# Mutating a minibinder against ribosome maturation factor RimP

The target is ribosome maturation factor RimP from *Culicoidibacter larvae*.

Target sequence: MFVHEFIDSKHSEIEAIVKQQGAKLYEVSYVREAGNNILRVVVDTEKGIDLDTCVNISDALSVLLDEENTTDDEYFLDVCSPGAEKPLLDIDDVKAAIGNYIAFEFLVPTNGLDEIQGDLEAVNDDVLQVKYNQKGRFKTINVPYNEIKSIRLAVKF

Starting binder sequence: QNKEEYKKLKQEILELAKKLAKKKPKRIIIEVSPGSPPYYYGVIKVKKGRIVVVYPYQDEETLKEIIEKLKKALQ

Modelled complex:
């Protein structure tokens, strides 16, 4: 099968491999960048990912790719951690981000805003307390997690 | 921004890995042991038209250090 078919049909197996190594799967993609074909597998742990874990994941993924007779033109298998703008995939990721600068989008735009960037101060009963700057004045919003479309770590400028 | 600088450094790593694969066509494993200080380096393996690149840390200094070691390996 081709790499894009492998990703679509084997996502559960890829995630299981990552979980078995004690990590969480953040992204699986097959992209073309600067003339290179890249199967990118982004993984992390609460304590921070290490090289041995990424190597073990890459070895298990290589076995799975071989077992499925996955073939394509030349490609990279790239196993790495998230960047500075790590997606927060569940409430546990959000709780671990307390004290960090984050960006989130509302599921439905609220009070004329579709996105807020601010400091995540607390999470209580799945409600995020976010301090943000609006036109030079700091404000605090309490937003239930289920009203958030997406949330990530962010870089403050 | 850091995101764009990270992408450029990662692209350079992939191009260096491709050059290594061409110079040693059967199998290239560049194993970089975990170092002191806390930086960890990647592994490059070539199997069945697949180049495996593993580097868990993506800060600018770590990526630059990986690039330097890959350049030395091309010598």
């Amino acid at each position: 099968m081709f790499v894009h078919e492998f990703i679509d049909s084997k996502h559960s197996e890829i995630e299981a491999i990552v979980k078995q190594q004690g990590a969480k799967l953040y992204e699986v993609s097959y992209v073309r960048e600067a003339g290179n074909n890249i199967l990118r597998v982004v993984v992390d742990t609460e304590k921070g990912i290490d090289l041995d874990t990424c190597v073990n994941i890459s070895d298990a993924l290589s076995v799975l790719l071989d077992e499925e007779n996955t073939t394509d033109d030349e490609y990279f298998l790239d196993v790495c951690s998230p960047g500075a703008e790590k997606p927060l995939l569940d409430i546990d990721d959000v709780k671990a981000a307390i004290g960090n600068y984050i960006a989130f989008e509302f599921l439905v735009p609220t009070n004329g805003l579709d996105e807020i960037q601010g400091d995540l101060e607390a999470v209580n009963d799945d409600v995020l307390q976010v301090k943000y700057n609006q036109k030079g004045r700091f404000k605090t919003i309490n937003v239930p997690y289920n009203e958030i479309k997406s949330i990530r770590l962010a870089v403050k400028f | 921004q850091n995101k764009e600088e990270y992408k450029k450094l990662k692209q350079e790593i992939l191009e260096l890995a491709k050059k290594l694969a061409k110079k040693k066509p059967k199998r290239i494993i560049i194993e970089v042991s975990p170092g002191s200080p806390p930086y960890y380096y990647g592994v490059i393996k070539v199997k069945k038209g697949r180049i495996v690149v593993v580097y868990p840390y993506q800060d600018e200094e770590t990526l630059k250090e990986i690039i330097e070691k890959l350049k030395k390996a091309l010598q």

All structures and outcomes described here are computed predictions, not laboratory measurements.

## Trial 1: tyrosine in place of Val53

With tyrosine in place of the binder's Val53, predicted affinity falls. The valine, in the third strand, rests against target Phe76 and makes backbone hydrogen bonds with target Leu77 and Val79. The mutant cannot be placed reliably on the target, perhaps because the bulky ring disturbs this strand pairing. The starting binder remains the parent sequence.

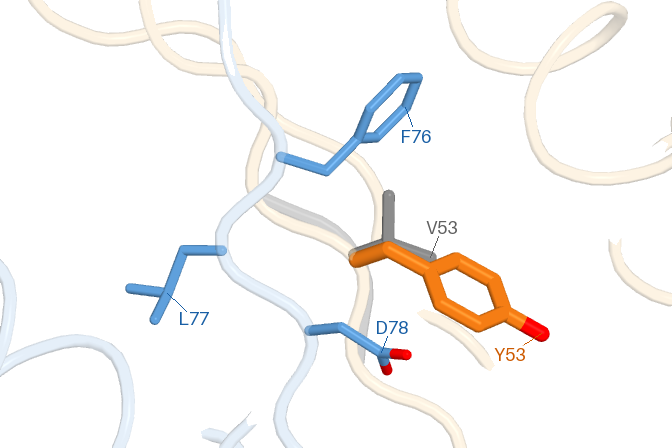
Tyrosine (orange) in place of binder Val53 (gray), with target Phe76, Leu77 and Asp78 (blue). Each close-up shows one of several predicted models, with close polar atoms joined by dashes; the discussion ignores those that don't recur across predictions.

## Trial 2: histidine in place of Arg50, aspartate in place of Tyr57

Histidine in place of binder Arg50, with aspartate in place of Tyr57, makes predicted binding far weaker. In the third strand, Arg50 lies along target Ser62, Leu65, Tyr75 and Leu77 and forms a salt bridge with target Asp66. Tyr57, in a loop, hydrogen-bonds to the backbone of target Ile49. No dependable complex emerges, neither mutation can be singled out, and both are dropped.

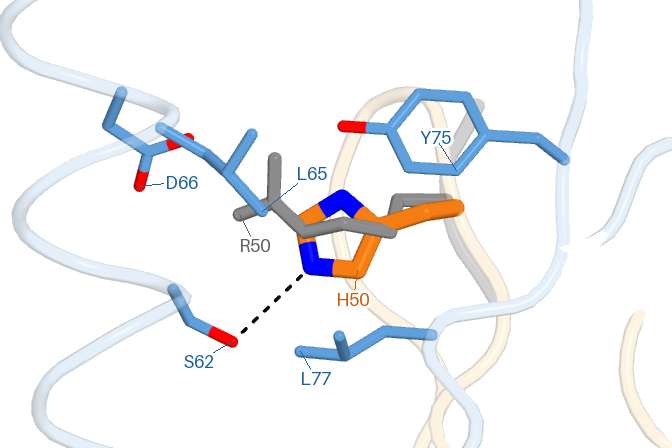
Histidine in place of binder Arg50, with target Ser62, Leu65, Asp66 and Tyr75.

## Trial 3: alanine in place of Val53

Alanine in place of binder Val53 is predicted to be damaging and is discarded. The binding mode again becomes uncertain. Since larger and smaller side chains both fare poorly, valine's fit against target Phe76 and its preference for strands probably matter.

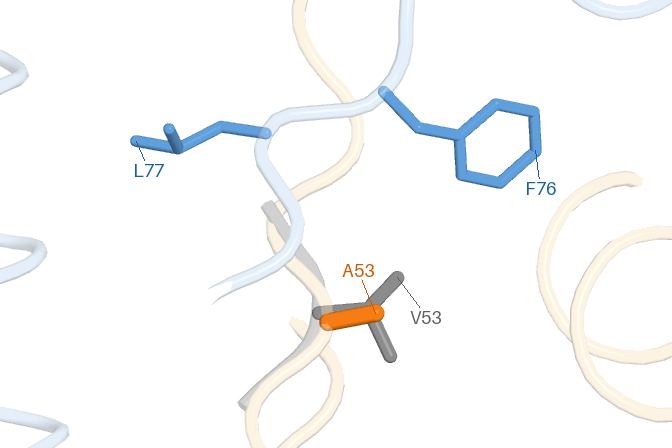
Alanine in place of binder Val53, with target Phe76 and Leu77.

## Trial 4: tyrosine in place of Ile51, glutamate in place of Val54

Predicted binding is reduced by tyrosine in place of Ile51 and glutamate in place of Val54, both in the binder's third strand. Ile51 touches target Glu74 and Phe76, while Val54 covers target Leu51, Cys54 and Val55. A charge on that nonpolar patch could be costly, but the mutant's position is too uncertain to tell. Neither mutation is kept.

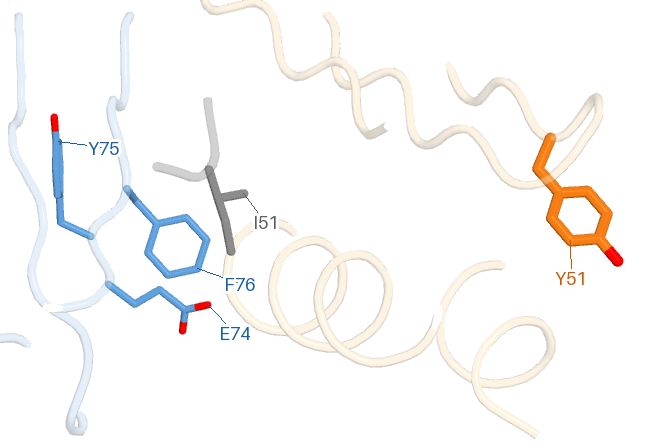
Tyrosine in place of binder Ile51, overlaid on the parent's pose, with target Glu74, Tyr75 and Phe76.

## Trial 5: methionine in place of Gln1

Methionine in place of binder Gln1 leaves predicted binding essentially unchanged. Neither residue keeps in contact with the target from this end of the chain. Contacts shift at binder Lys18 and Arg50 without evident effect, and the parent sequence stays.

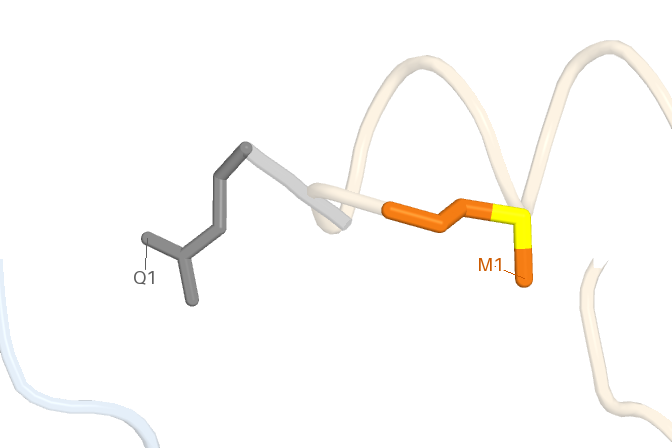
Methionine in place of binder Gln1, with the old binder overlaid on the new pose and no target residue nearby.

## Trial 6: valine in place of Lys47, isoleucine in place of Val54

Valine in place of binder Lys47 and isoleucine in place of Val54 are together predicted to be tolerated, without gain. Loop position 47 gives up its salt bridge with target Asp66. Ile54 keeps valine's nonpolar contacts and also reaches target Ser58, suggesting room for an extra carbon. The pair is not carried forward.

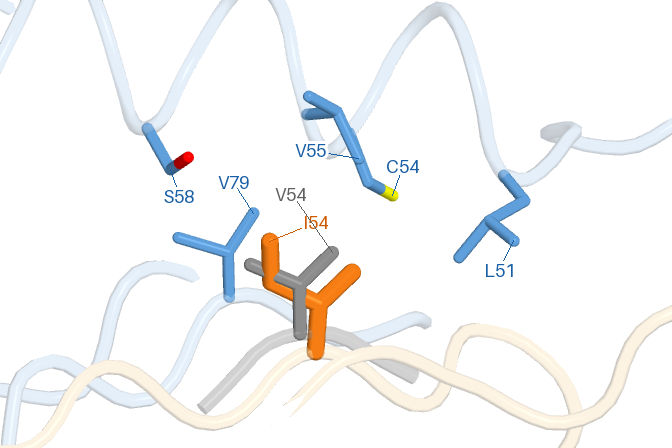
Isoleucine in place of binder Val54, with target Leu51, Cys54, Val55 and Ser58.

## Trial 7: tyrosine in place of Leu14, lysine in place of Ala21

With tyrosine in place of Leu14 and lysine in place of Ala21 in the binder's first helix, predicted affinity rises. Tyr14 preserves leucine's contacts with target Ile38 and Phe76, and its hydroxyl adds hydrogen bonds to target Arg40 and Asp78. Lys21 forms a salt bridge with target Glu74, where alanine had no lasting partner.

Either addition could explain the gain, which comes although binder Lys47 loses its salt bridge. Both mutations enter the parent sequence.

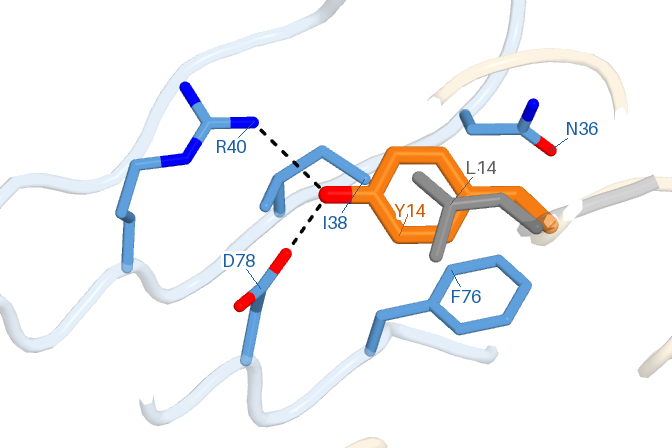
Tyrosine in place of binder Leu14, with target Ile38, Arg40, Phe76 and Asp78.

## Trial 8: methionine in place of Ile51 and Val52

Methionines in place of binder Ile51 and Val52 weaken predicted binding. Met51 retains the backbone pairing and adds contact with target Glu74, while Met52 extends beyond target Leu77 to Ser58 and Ser62. The wider contact may not repay the loss of beta-branched side chains, which favor a strand. The parent sequence stands.

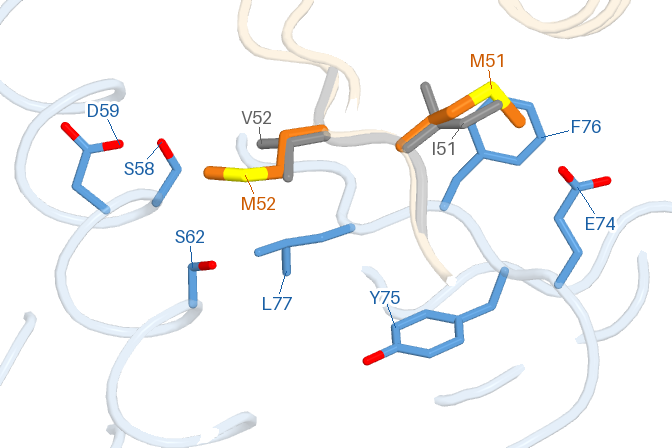
Methionines in place of binder Ile51 and Val52, with target Ser58, Ser62, Glu74, Phe76 and Leu77.

## Trial 9: asparagine in place of Gly49

Predicted affinity holds about level with asparagine in place of binder Gly49. This loop residue keeps its backbone hydrogen bond with target Tyr75 and gains a bond to the backbone of target Thr71. Such a surface bond may merely replace one with water. The mutation is not adopted in this trial.

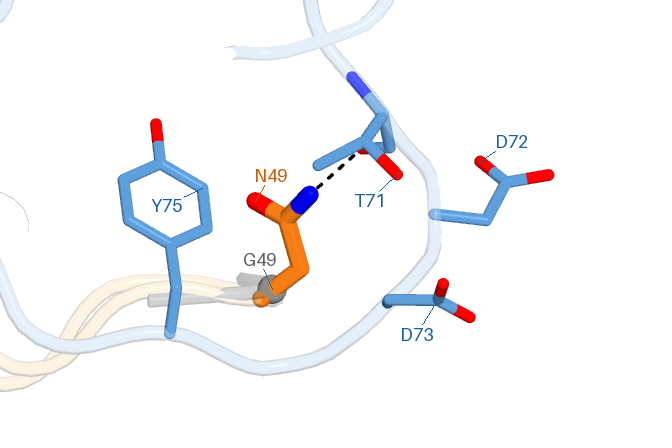
Asparagine in place of binder Gly49, with target Thr71, Asp72, Asp73 and Tyr75.

## Trial 10: alanine in place of Gly42, asparagine in place of Gly49

Alanine in place of binder Gly42, combined with asparagine in place of Gly49, is predicted to be advantageous. Ala42, like glycine, only grazes target Leu51. Asn49 keeps the backbone bond with target Tyr75, and binder Tyr55 gains contact with target Asp78.

Asparagine alone made little difference, which points to alanine or to the combination. Alanine may steady the binder's second strand by restricting its backbone. Both mutations join the parent sequence.

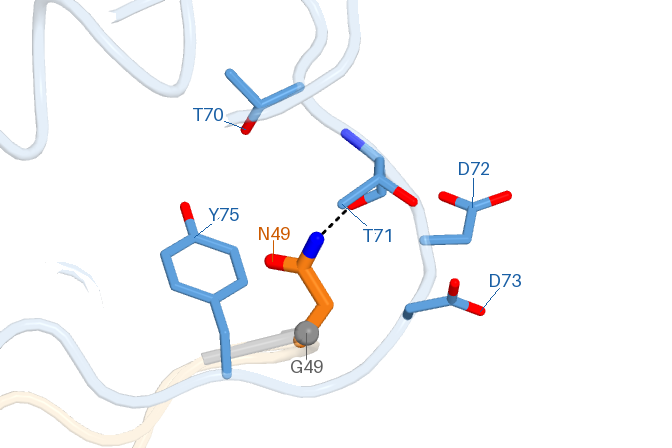
Asparagine in place of binder Gly49, with target Thr70, Thr71, Asp73 and Tyr75.

## Trial 11: leucine in place of Arg50, histidine in place of Gln58

Leucine in place of binder Arg50 and histidine in place of Gln58 lower predicted affinity. Leu50 meets target Tyr75, Phe76 and Leu77 but loses arginine's bonds to target Ser62 and Asp66. His58 keeps the loop's hydrogen bond to the backbone of target Ser81 and adds contact with target Pro82. Losing arginine seems the likelier cost, though this trial cannot separate them. Both are set aside.

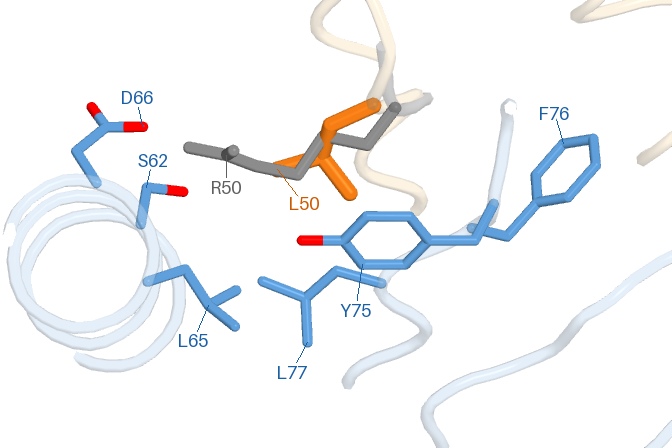
Leucine in place of binder Arg50, with target Ser62, Asp66, Tyr75, Phe76 and Leu77.

## Trial 12: glutamate in place of Tyr41, lysine in place of Pro56

Predicted binding is weaker with glutamate in place of binder Tyr41 and lysine in place of Pro56. Glu41 still touches target Leu51 from the second strand. Lys56 maintains the backbone bonds to target Ser81 but trades target Leu51 for Ile49, and binder Tyr57 loses its hydrogen bond. Charge near a nonpolar patch or a looser loop could be responsible. Neither mutation is retained.

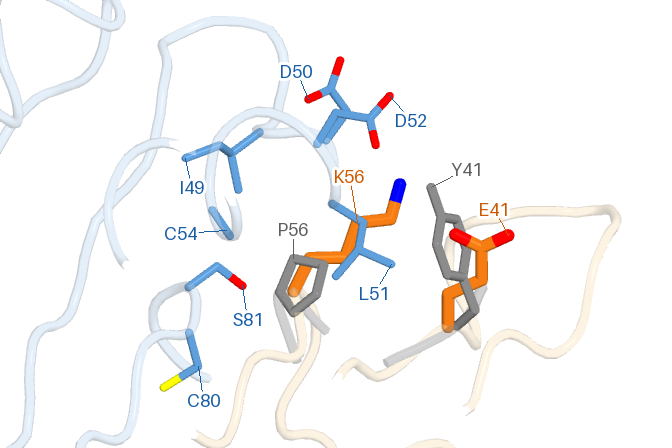
Lysine in place of binder Pro56 and glutamate in place of Tyr41, with target Ile49, Asp50, Leu51 and Ser81.

## Trial 13: glutamine in place of Lys21, threonine in place of Val54

Glutamine in place of binder Lys21, with threonine in place of Val54, is predicted to be damaging. Gln21 only brushes target Glu74, losing the salt bridge. Thr54 hydrogen-bonds to target Ser58 but lets go of target Leu51. The new bond apparently cannot make up for the losses, and the parent sequence stays.

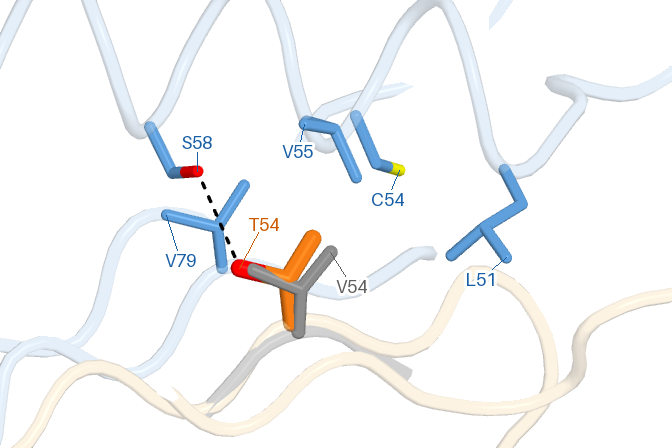
Threonine in place of binder Val54, with target Leu51, Cys54, Val55 and Ser58.

## Trial 14: methionine in place of Arg50

Predicted affinity falls with methionine in place of binder Arg50. Methionine lies against target Ser62, Tyr75 and Leu77, but offers neither the salt bridge to target Asp66 nor the hydrogen bond to the Ser62 backbone. This single mutation suggests that arginine's charged tip contributes beyond simple packing, so arginine remains.

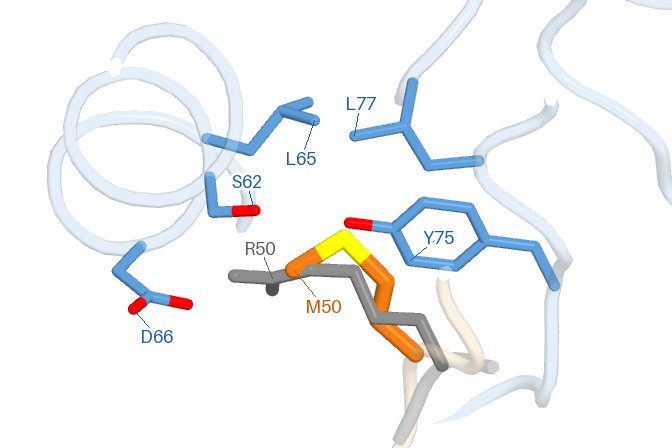
Methionine in place of binder Arg50, with target Ser62, Asp66, Tyr75 and Leu77.

## Trial 15: glutamate in place of Lys45

Glutamate in place of binder Lys45 makes predicted binding stronger. The local contacts do not explain this: the second strand exchanges a salt bridge with target Asp59 for neighboring negative charges. Elsewhere, binder Arg50 gains a hydrogen bond to target Ser62, and binder Gln58 moves from target Cys80 to Pro82 and Gly83, so the interface may settle differently. Glu45 becomes part of the parent sequence.

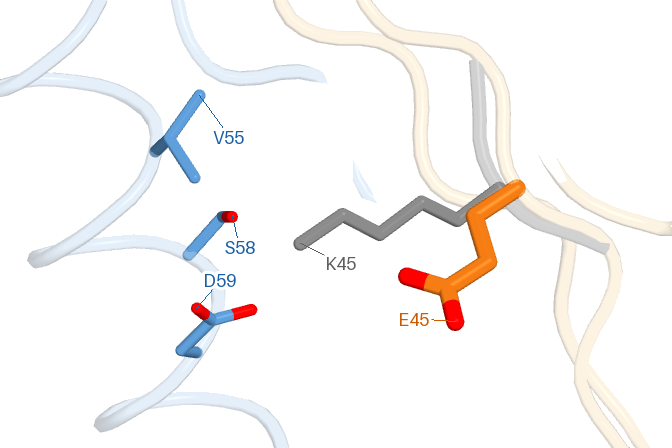
Glutamate in place of binder Lys45, with target Val55, Ser58 and Asp59.

## Trial 16: valine in place of Ile28

Valine in place of binder Ile28 is predicted to be tolerated, with no real change. Neither side chain has a persistent target contact from the first strand, and both suit a sheet. The parent sequence keeps isoleucine.

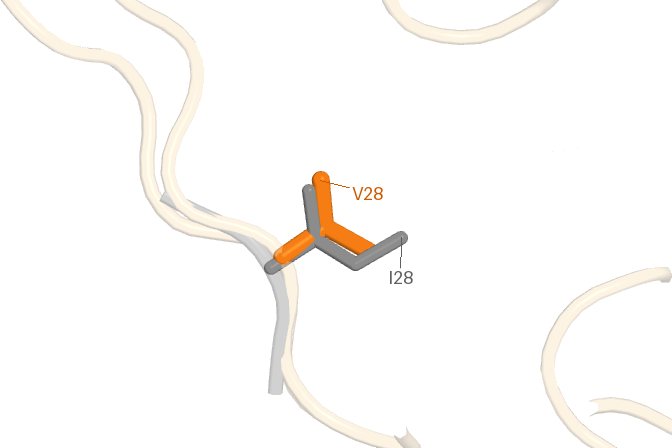
Valine in place of binder Ile28, with no target residue close enough to show.

## Trial 17: tryptophan in place of Val54, isoleucine in place of Gln58

With tryptophan in place of binder Val54 and isoleucine in place of Gln58, predicted affinity falls sharply. Trp54 leaves target Leu51 and Val55 for Ile49 and Val79, while Ile58 loses glutamine's hold on target Ser81, Pro82 and Gly83. Binder Glu15 and Val43 also lose contacts, suggesting that the binder is displaced, possibly by the large ring. Both mutations are rejected.

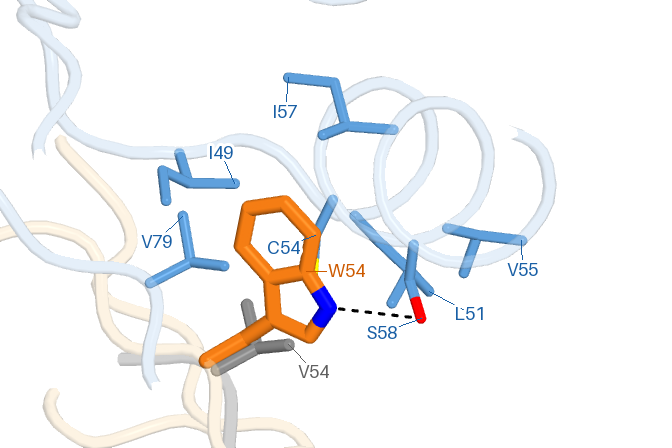
Tryptophan in place of binder Val54, with target Ile49, Leu51, Cys54, Val55 and Val79.

## Trial 18: arginine in place of Ala42

Predicted binding is greatly reduced by arginine in place of binder Ala42. Where alanine skims target Leu51, arginine leans on target Val55, and binder Val43 loses contact with both. The long, charged side chain probably pries the second strand off this nonpolar surface. Alanine stays.

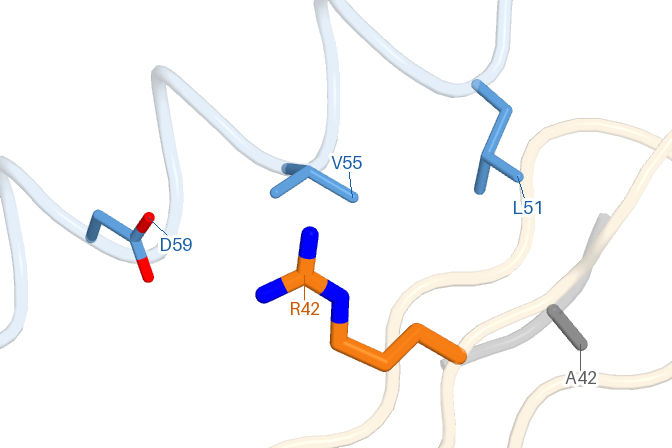
Arginine in place of binder Ala42, with target Leu51, Val55 and Asp59.

## The resulting binder

The best design is the parent sequence from trial 15, carrying Tyr14, Lys21, Ala42, Glu45 and Asn49. Its predicted binding is far stronger than the starting binder's, and its interface is modelled with confidence.

Final binder sequence: QNKEEYKKLKQEIYELAKKLKKKKPKRIIIEVSPGSPPYYYAVIEVKKNRIVVVYPYQDEETLKEIIEKLKKALQ

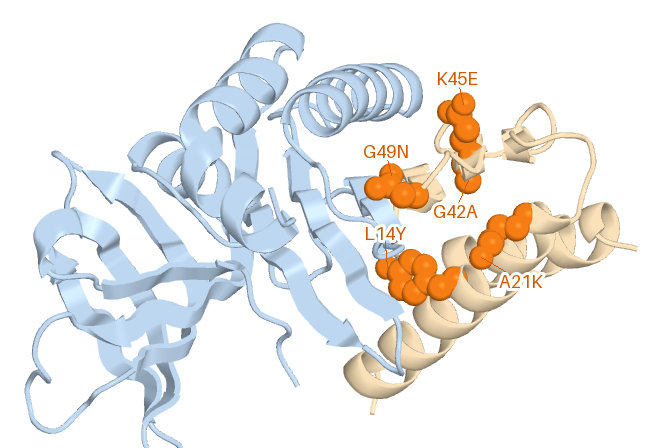
The final complex, with the target pale blue, the binder pale orange and the mutated side chains as orange spheres.

## What RimP wants from a binder

The predictions favor a binder whose residues 49 to 56 pair, backbone to backbone, with target Tyr75 through Ser81. Branched nonpolar side chains suit binder positions 51 to 54, with the clearest evidence for Val53. Binder position 54 accepts valine or isoleucine against target Leu51, Cys54 and Val55. Beyond it, the binder's Pro56, Tyr57 and Gln58 are worth preserving, though each was changed only alongside another residue.

Around this strand, the predictions favor binder Arg50 against target Ser62 and Asp66. They also favor binder Tyr14 and Lys21 as a pair, the tyrosine reaching target Arg40 and Asp78 and the lysine meeting target Glu74. A small alanine suits binder position 42, in company with Asn49. Glutamate is preferred to lysine at binder position 45 despite nearby target Asp59, so charge matching alone is an unreliable guide.

In the binder, the predictions argue against tyrosine or alanine at 53, arginine at 42 and removal of Arg50. From paired mutations only, they also discourage methionines at 51 and 52 and charged, polar or very bulky side chains at 54.